Client: The target is a DUF2267 domain-containing protein from Actinomycetes.

Target sequence: MRQTHPPDFEHAIHSANIWLKAVCEALGTEDRHLAHRVLRTWLHTLRDRVTVDVAAHFAAQLPELLRGAYYDGWNPSTVPVKYDREAYVNRFVQEAKVSAEDVPRIVPAVTAVVRAHVSPGQLESALEQLPHDIRTLLLQPTTA

Starting minibinder: MYYYTARDVRRLVRRLRREGYSREEILSILDKLAEEDPYFAFAYDAFLYYVFRNYGDFDFFER

Predicted structure:
């Protein structure tokens, strides 16, 4: 049962900012708008590639504001959207406004942040529904 | 299958305001709808994110 009033703006904002600060640090940037676009795109691409039930179970691990960002623009009647790796990369380019050459660095960095903040079992369940080449991109080591 | 968007929730809120419902009555209606239908709950979360972006002190989400 949801609470009758969404209520604690300060707590909701604080929780989301913990994640966004971690993304900034993982990307080596102070550009908070970039961190938000990158995290949002990462969440949207995962949301769209898995079944509705898996998408909802994963979302339960998110702080309220990030769960809202995750569900924003979602059409659950069309999922799983069967995009390939090229389409995945292009979506980051368009929605996060990053270069395609940066995606292999950015994506696993965000994965590491998400892994640090959610239950490993829930993340692994979602990743199992991804094609191997996309899952490999998400799980690449973050050091060169 | 049914689905809703944050825009659908916003339209419902605007309609209920025009009909004279108080803020607390509107939130109670939305909470009940979200309890009854997970697709509405997804859209309600998205609507709250939109509200926070426009009215909160959330530094990463400018208006």
């Amino acid at each position: 049962m949801r609470q009758t009033h969404p209520p604690d703006f300060e707590h909701a904002i604080h929780s989301a900012n913990i994640w966004l600060k971690a993304v900034c640090e993982a990307l080596g940037t102070e550009d908070r708008h970039l961190a938000h676009r990158v995290l949002r795109t990462w969440l949207h691409t995962l949301r769209d590639r898995v079944t509705v039930d898996v998408a909802a179970h994963f979302a339960a691990q998110l702080p309220e504001l990030l769960r809202g960002a995750y569900y924003d623009g979602w059409n659950p009647s069309t999922v799983p959207v069967k995009y390939d790796r090229e389409a995945y990369v292009n979506r980051f380019v368009q929605e996060a406004k990053v270069s395609a050459e940066d995606v292999p660095r950015i994506v696993p960095a965000v994965t590491a942040v998400v892994r640090a903040h959610v239950s490993p079992g829930q993340l692994e369940s979602a990743l199992e529904q991804l094609p191997h080449d996309i899952r490999t991109l998400l799980l690449q080591p973050t050091t060169a | 299958m049914y689905y809703y968007t944050a825009r659908d929730v916003r339209r419902l809120v605007r309609r209920l305001r025009r009909e004279g419902y108080s803020r607390e009555e509107i939130l109670s209606i939305l909470d009940k709808l979200a309890e009854e239908d997970p697709y509405f709950a997804f859209a309600y979360d998205a609507f709250l994110y939109y509200v926070f972006r426009n009215y909160g002190d959330f530094d990463f989400f400018e208006r």

Consultant: All structures and binding outcomes here are computed predictions, not measurements.

Client: Does D45Y raise, lower or preserve binding?

Consultant: Binder Asp45 forms salt bridges with target Arg2 and Arg67 and packs against Tyr71. The mutation lowers predicted binding and leaves no reliable pose, probably because tyrosine cannot pair with arginine as a carboxylate does.

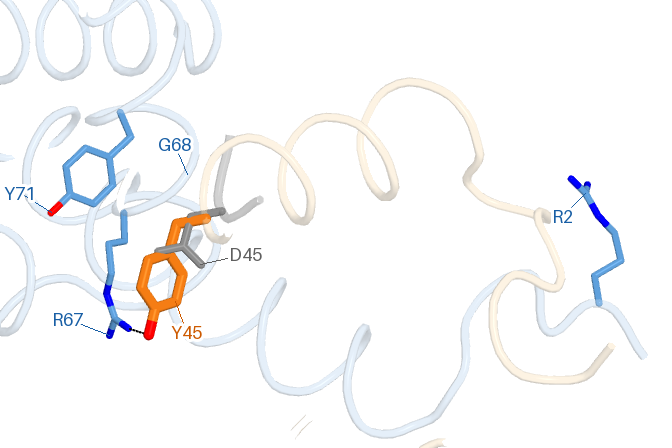
D45Y, with the old side chain gray, the new one orange, and target Arg2, Arg67 and Tyr71 blue. Each close-up shows one of several predicted models, with close polar atoms joined by dashes; a bond that most other predictions lack is treated as absent in the text.

Client: Would L27I with L48A make binding worse or better?

Consultant: Both leucines rest on target Pro6. The prediction is worse, with uncertain docking. Reshaping one and shortening the other may loosen that nonpolar contact.

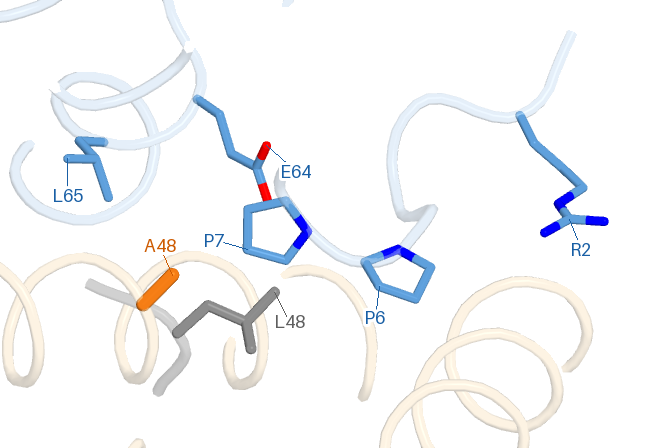
L48A beside target Pro6, Glu64 and Leu65.

Client: Is the A6M, F58R variant a stronger binder than the parent sequence?

Consultant: Neither binder Ala6 nor Phe58 touches the target consistently. The variant is predicted to be weaker and has no dependable pose. The contacts don't explain why.

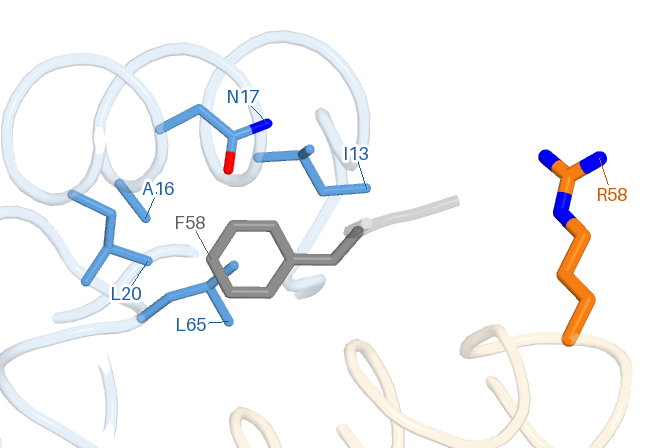
F58R overlaid on the parent's pose, near target Ile13, Ala16 and Leu20.

Client: Is binding diminished with S28D and F52W?

Consultant: Binder Ser28 makes no steady contact, while Phe52 packs against target Phe9 and Leu65. Predicted binding is enhanced, so this becomes the parent sequence. Asp28 forms a salt bridge with target Arg2, and Trp52 lies against Ile13, Ala16 and Leu65. The added charge pair, the broader ring on a nonpolar patch, or both could be responsible.

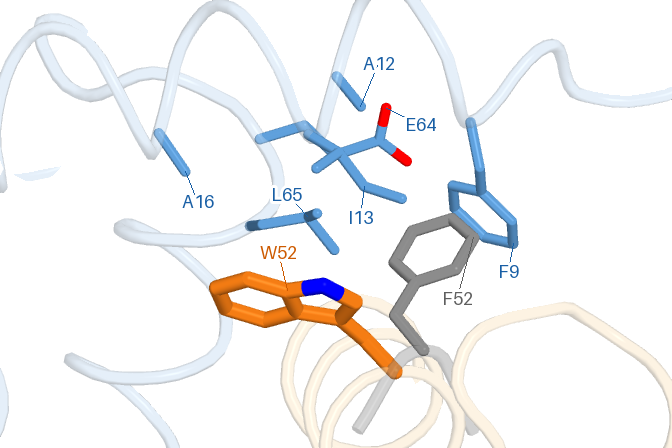
F52W among target Phe9, Ile13, Ala16 and Leu65.

Client: Does D45A compromise recognition?

Consultant: Binder Asp45 now pairs with target Arg67 and touches Tyr71, but sits near the like-charged Glu64. In the prediction, recognition is badly compromised and no clear pose emerges. Losing the salt bridge seems to outweigh any relief from repulsion.

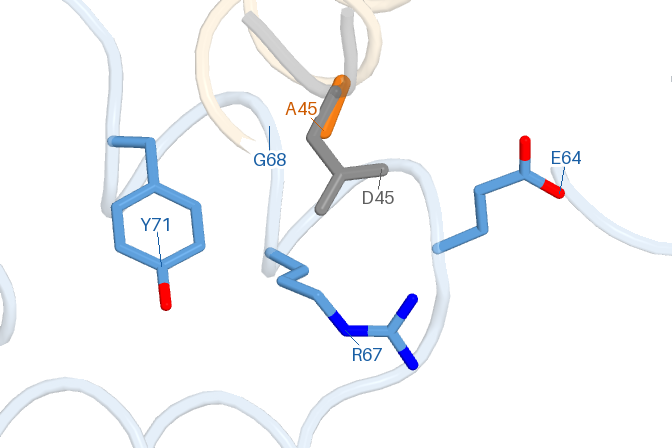
D45A near target Glu64, Arg67 and Tyr71.

Client: How would you tag M1S with A46Q: better, worse or tie?

Consultant: Binder Met1, in a loop, has no steady contact now, while Ala46 sits against target Tyr71 and Asp72. The computed result is far worse, without a trustworthy pose. Glutamine may crowd a spot suited to a methyl group, though M1S could contribute.

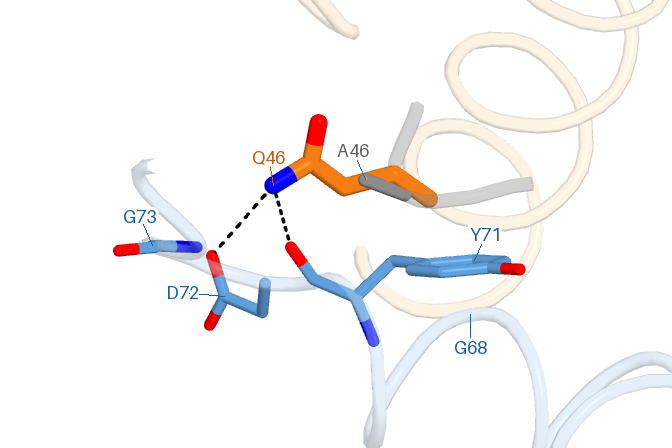
A46Q beside target Tyr71 and Asp72.

Client: Do K32W and Y49L raise, lower or preserve binding?

Consultant: Binder Lys32 has no regular partner. Tyr49 hydrogen-bonds to target His36 and covers Gly68, Ala69 and Asp72. The pair lowers predicted binding sharply and leaves placement uncertain. Leucine lacks tyrosine's hydroxyl and flat ring, a plausible cause, but K32W is not tested separately.

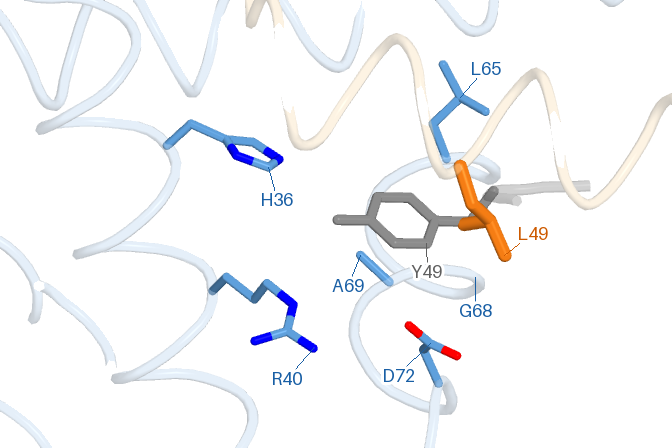
Y49L near target His36, Gly68, Ala69 and Asp72.

Client: Would Y39L make things worse or better?

Consultant: Tyr39, on the binder's third helix, packs against target Pro76. Leucine is predicted to be much worse, with no convincing pose. Aromatic rings stack well on proline, which a branched side chain may not reproduce.

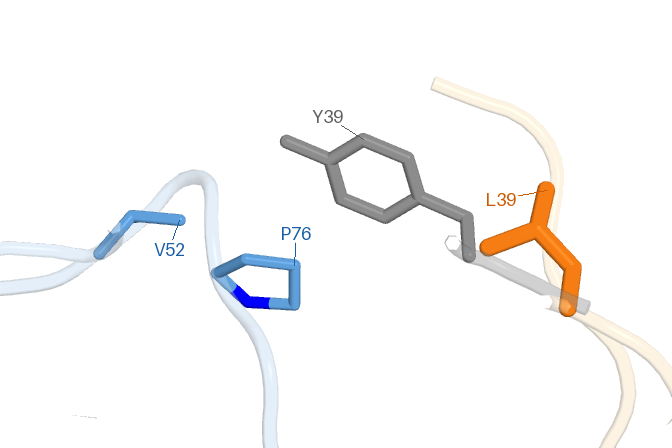
Y39L beside target Val52 and Pro76.

Client: Is the E35P, Y49A variant stronger than the parent sequence?

Consultant: Binder Glu35 grazes target Gln3, and Tyr49 bonds to His36 while lying over Gly68 and Ala69. The variant is expected to be far weaker, its docking unresolved. Alanine removes the ring and its hydrogen bond, while proline may distort the binder's second helix. Either could matter.

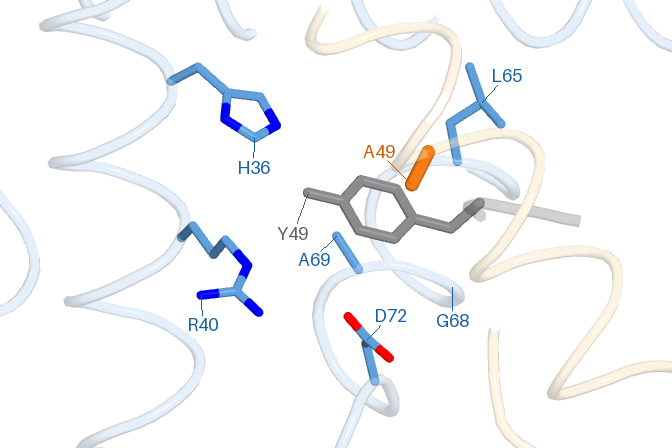
Y49A near target His36, Gly68, Ala69 and Asp72.

Client: Is binding diminished with D28S and D45F?

Consultant: Binder Asp28 pairs with target Arg2, and Asp45 with Arg67. Modelled binding is greatly diminished, and no reliable pose remains. The likely reason is that neutral side chains leave both arginines without these acidic partners.

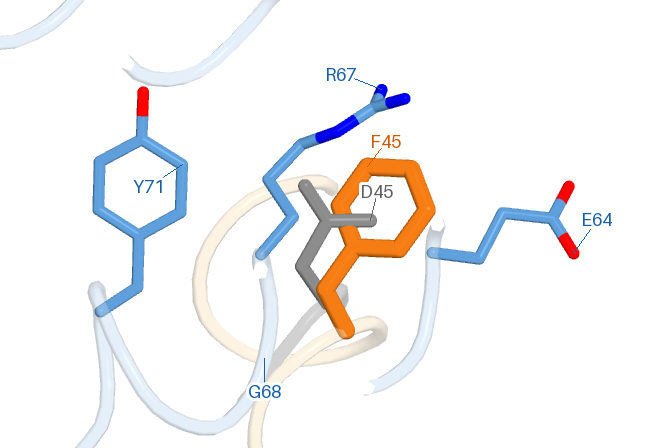
D45F near target Glu64, Arg67 and Tyr71.

Client: Does P38R compromise recognition?

Consultant: Pro38, early in the binder's third helix, makes no lasting contact. Predicted recognition improves, and this is the new parent sequence. Arg38 forms a salt bridge with target Asp53. Binder Tyr39 and Phe42 also gain contact with target Val52, and Trp52 with target Phe9. The charge pair may help seat the helix more closely.

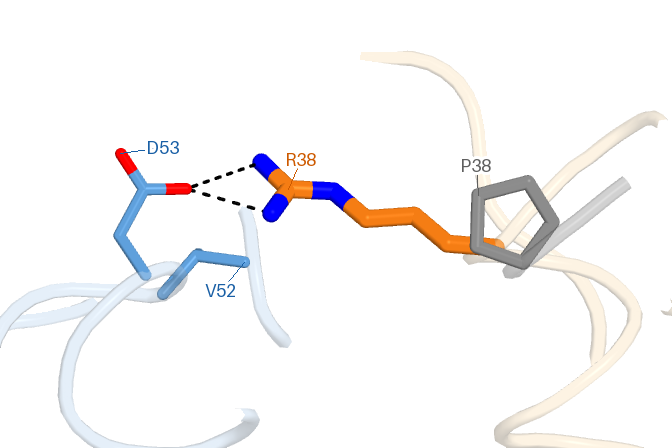
P38R beside target Val52 and Asp53.

Client: Is A6S better, worse or a tie?

Consultant: Ala6, in the binder's first helix, has no steady target contact. The prediction is better, so the parent sequence takes on Ser6. It only brushes target Asp72, but the pose shifts. Binder Leu48 meets target Glu64, Trp52 gains Ala16, and Asp45 nears the like-charged Glu64. Binder Phe60 and Phe61 lose target Leu20 and Leu65, respectively. The gain may come from this repositioning, as serine's own contact explains little.

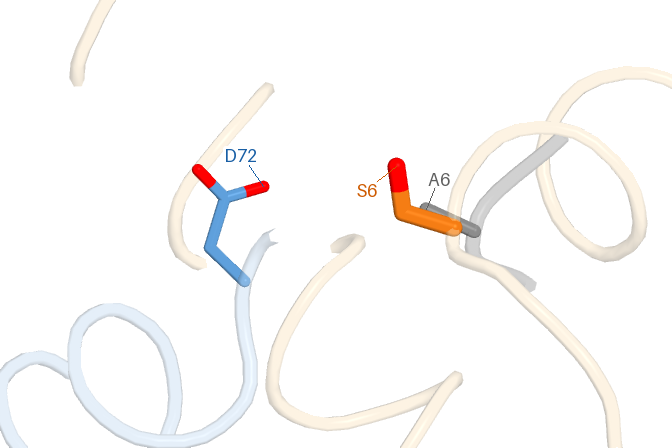
A6S near target Asp72.

Client: Do F42M and W52S raise, lower or preserve binding?

Consultant: Binder Phe42 nestles among target Val52, Ala56, Tyr71 and Trp74, while Trp52 covers Ile13, Ala16 and Leu65. Predicted binding drops steeply, with no settled pose. Removing both rings probably leaves these nonpolar patches poorly filled, though their shares cannot be separated.

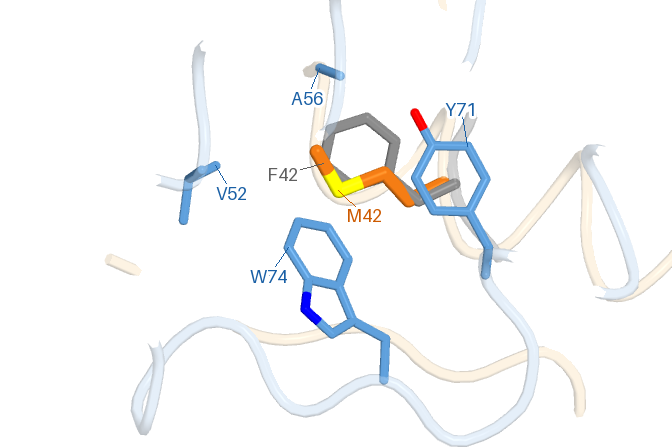
F42M among target Val52, Ala56, Tyr71 and Trp74.

Client: Would F42W be worse or better?

Consultant: This changes the same phenylalanine, in the pocket by target Tyr71 and Trp74. It is predicted to be far worse. Trp42 keeps the same neighbors and adds a hydrogen bond to target Tyr71, while binder Leu27 loses target His5. Those contacts hardly explain so large a drop, but the bulkier ring may strain the fit.

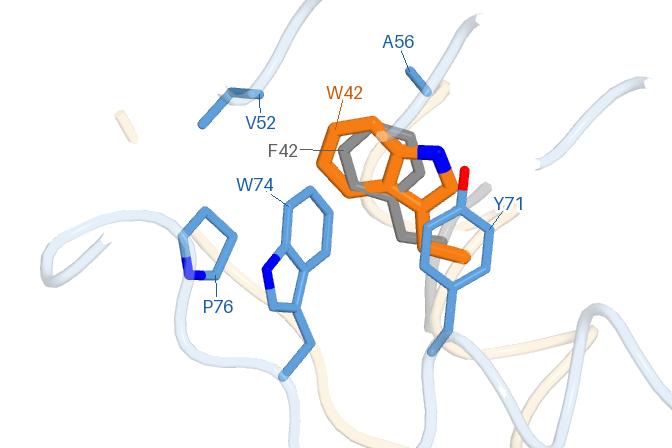
F42W among target Val52, Ala56, Tyr71 and Trp74.

Client: Is the E62R variant stronger than the parent sequence?

Consultant: Glu62, in the binder's tail, has no consistent contact in this pose. Predicted binding is about equivalent, so the parent sequence stays. Arg62 finds no steady partner either, which is presumably why the charge reversal matters little.

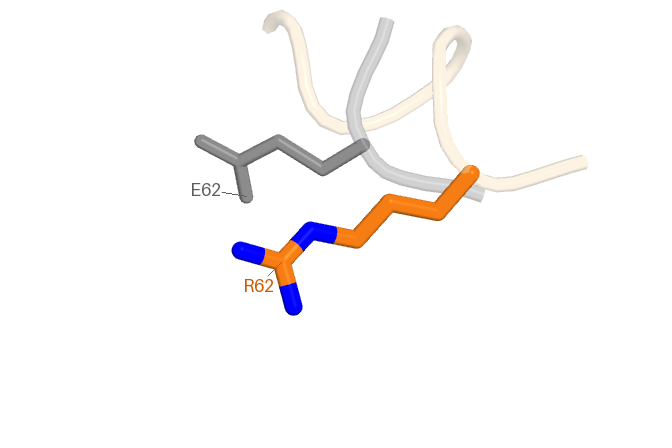
E62R, with no target residue close enough to draw.

Client: Is binding diminished with D45R?

Consultant: Binder Asp45 bridges target Arg2 and Arg67, close to Glu64 and against Tyr71. Computed binding is severely diminished. Arg45 still touches Tyr71 but puts positive charge beside Arg67, while binder Leu48 loses target Glu64 and Trp52 loses Ala16. Together with the tyrosine, alanine and phenylalanine variants, this suggests the site wants a negative charge.

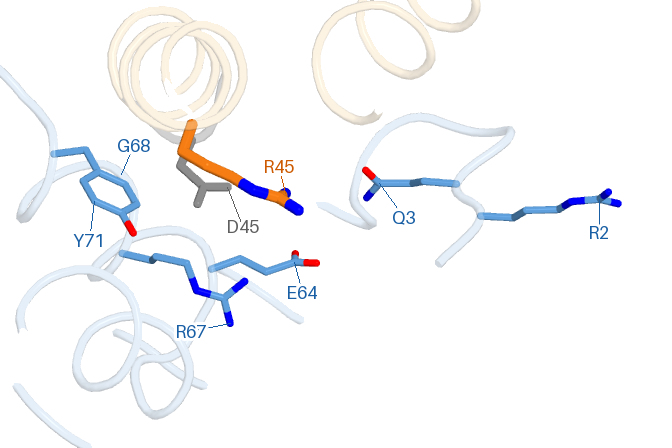
D45R near target Arg2, Glu64, Arg67 and Tyr71.

Client: Do Y3N and Y49N compromise recognition?

Consultant: Binder Tyr3 hydrogen-bonds to target Asn75 and rests on Pro76, while Tyr49 bonds to His36 and covers Gly68 and Ala69. Predicted recognition is heavily compromised, and the docking is uncertain. Asparagine can hydrogen-bond but probably lacks the reach and packing surface of either tyrosine.

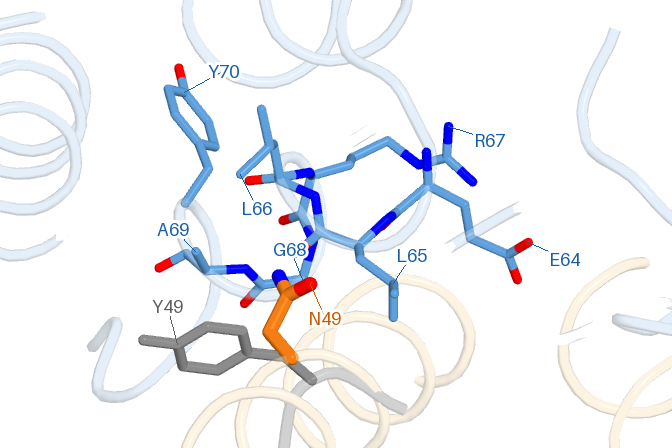
Y49N overlaid on the parent's pose, near target Gly68 and Ala69.

Client: How would you tag Y3H with R38M?

Consultant: Binder Tyr3 engages target Asn75 and Pro76, and Arg38 pairs with Asp53. The predicted tag is worse, by a wide margin. His3 bonds to the backbone of target Trp74 and touches Asn75, but no longer Pro76. Met38 only skims target Val52. Binder Met1 also loses Pro76, and Phe42 loses Val52. The missing salt bridge and thinner packing may both contribute.

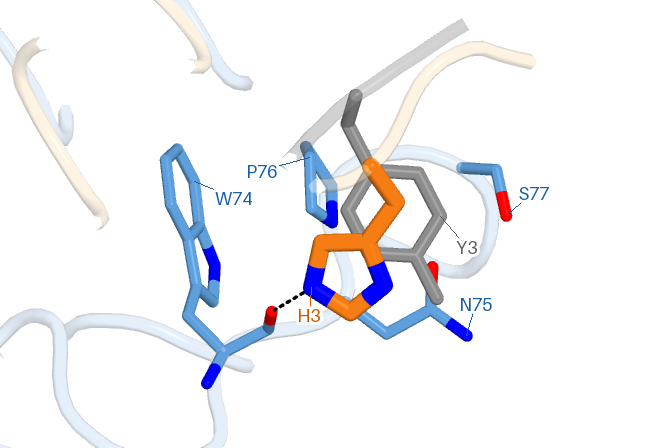
Y3H beside target Trp74, Asn75 and Pro76.

Client: Do F42M and A46E raise, lower or preserve binding?

Consultant: Binder Phe42 fills the pocket by target Tyr71 and Trp74, and Ala46 abuts Tyr71 and Asp72. The pair lowers predicted binding greatly, leaving no credible pose. Methionine may fit the pocket poorly, and glutamate would bring bulk and like charge next to Asp72.

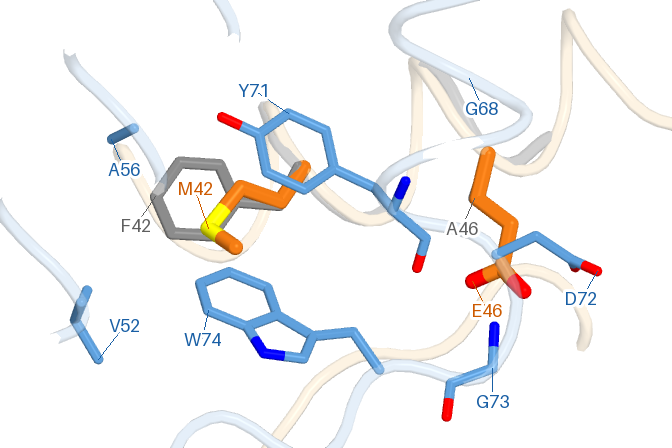
F42M and A46E overlaid on the parent's pose, near target Tyr71, Asp72 and Trp74.

Client: Which design is best overall?

Consultant: The one carrying A6S, S28D, P38R and F52W. It is predicted to bind far better than the start, with a confidently modelled interface.

Final sequence: MYYYTSRDVRRLVRRLRREGYSREEILDILDKLAEEDRYFAFAYDAFLYYVWRNYGDFDFFER

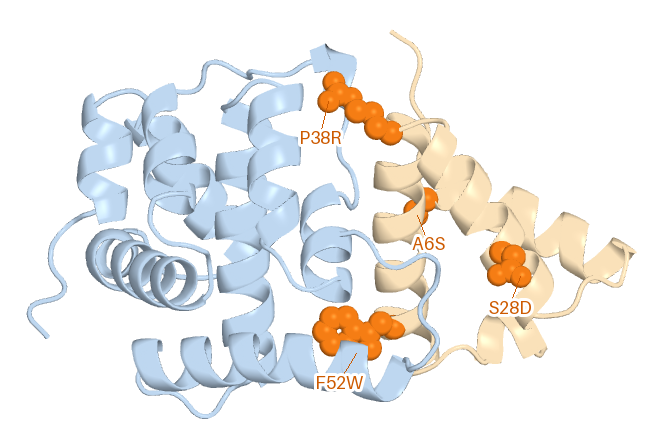
The final complex, with the target pale blue, the binder pale orange and the changed side chains as orange spheres.

Client: What does this target want from a binder?

Consultant: The predictions favor an interface carried by the binder's third helix. Single mutations support Arg38 facing target Asp53, an aromatic Tyr39 on Pro76, Phe42 in the pocket by Tyr71 and Trp74, and an acidic Asp45 between Arg2 and Arg67. Ser6 is also favored, perhaps indirectly.

Evidence from paired mutations is less certain. It points to a small Ala46, Tyr49 reaching target His36, a broad Trp52 over Ile13, Ala16 and Leu65, and Tyr3 at Asn75 and Pro76. It also favors Asp28, which ends up hydrogen-bonded to target His5.

The predictions argue against neutral or positive residues at binder position 45, tryptophan at 42, longer side chains at 46, and replacing the interface tyrosines with smaller residues.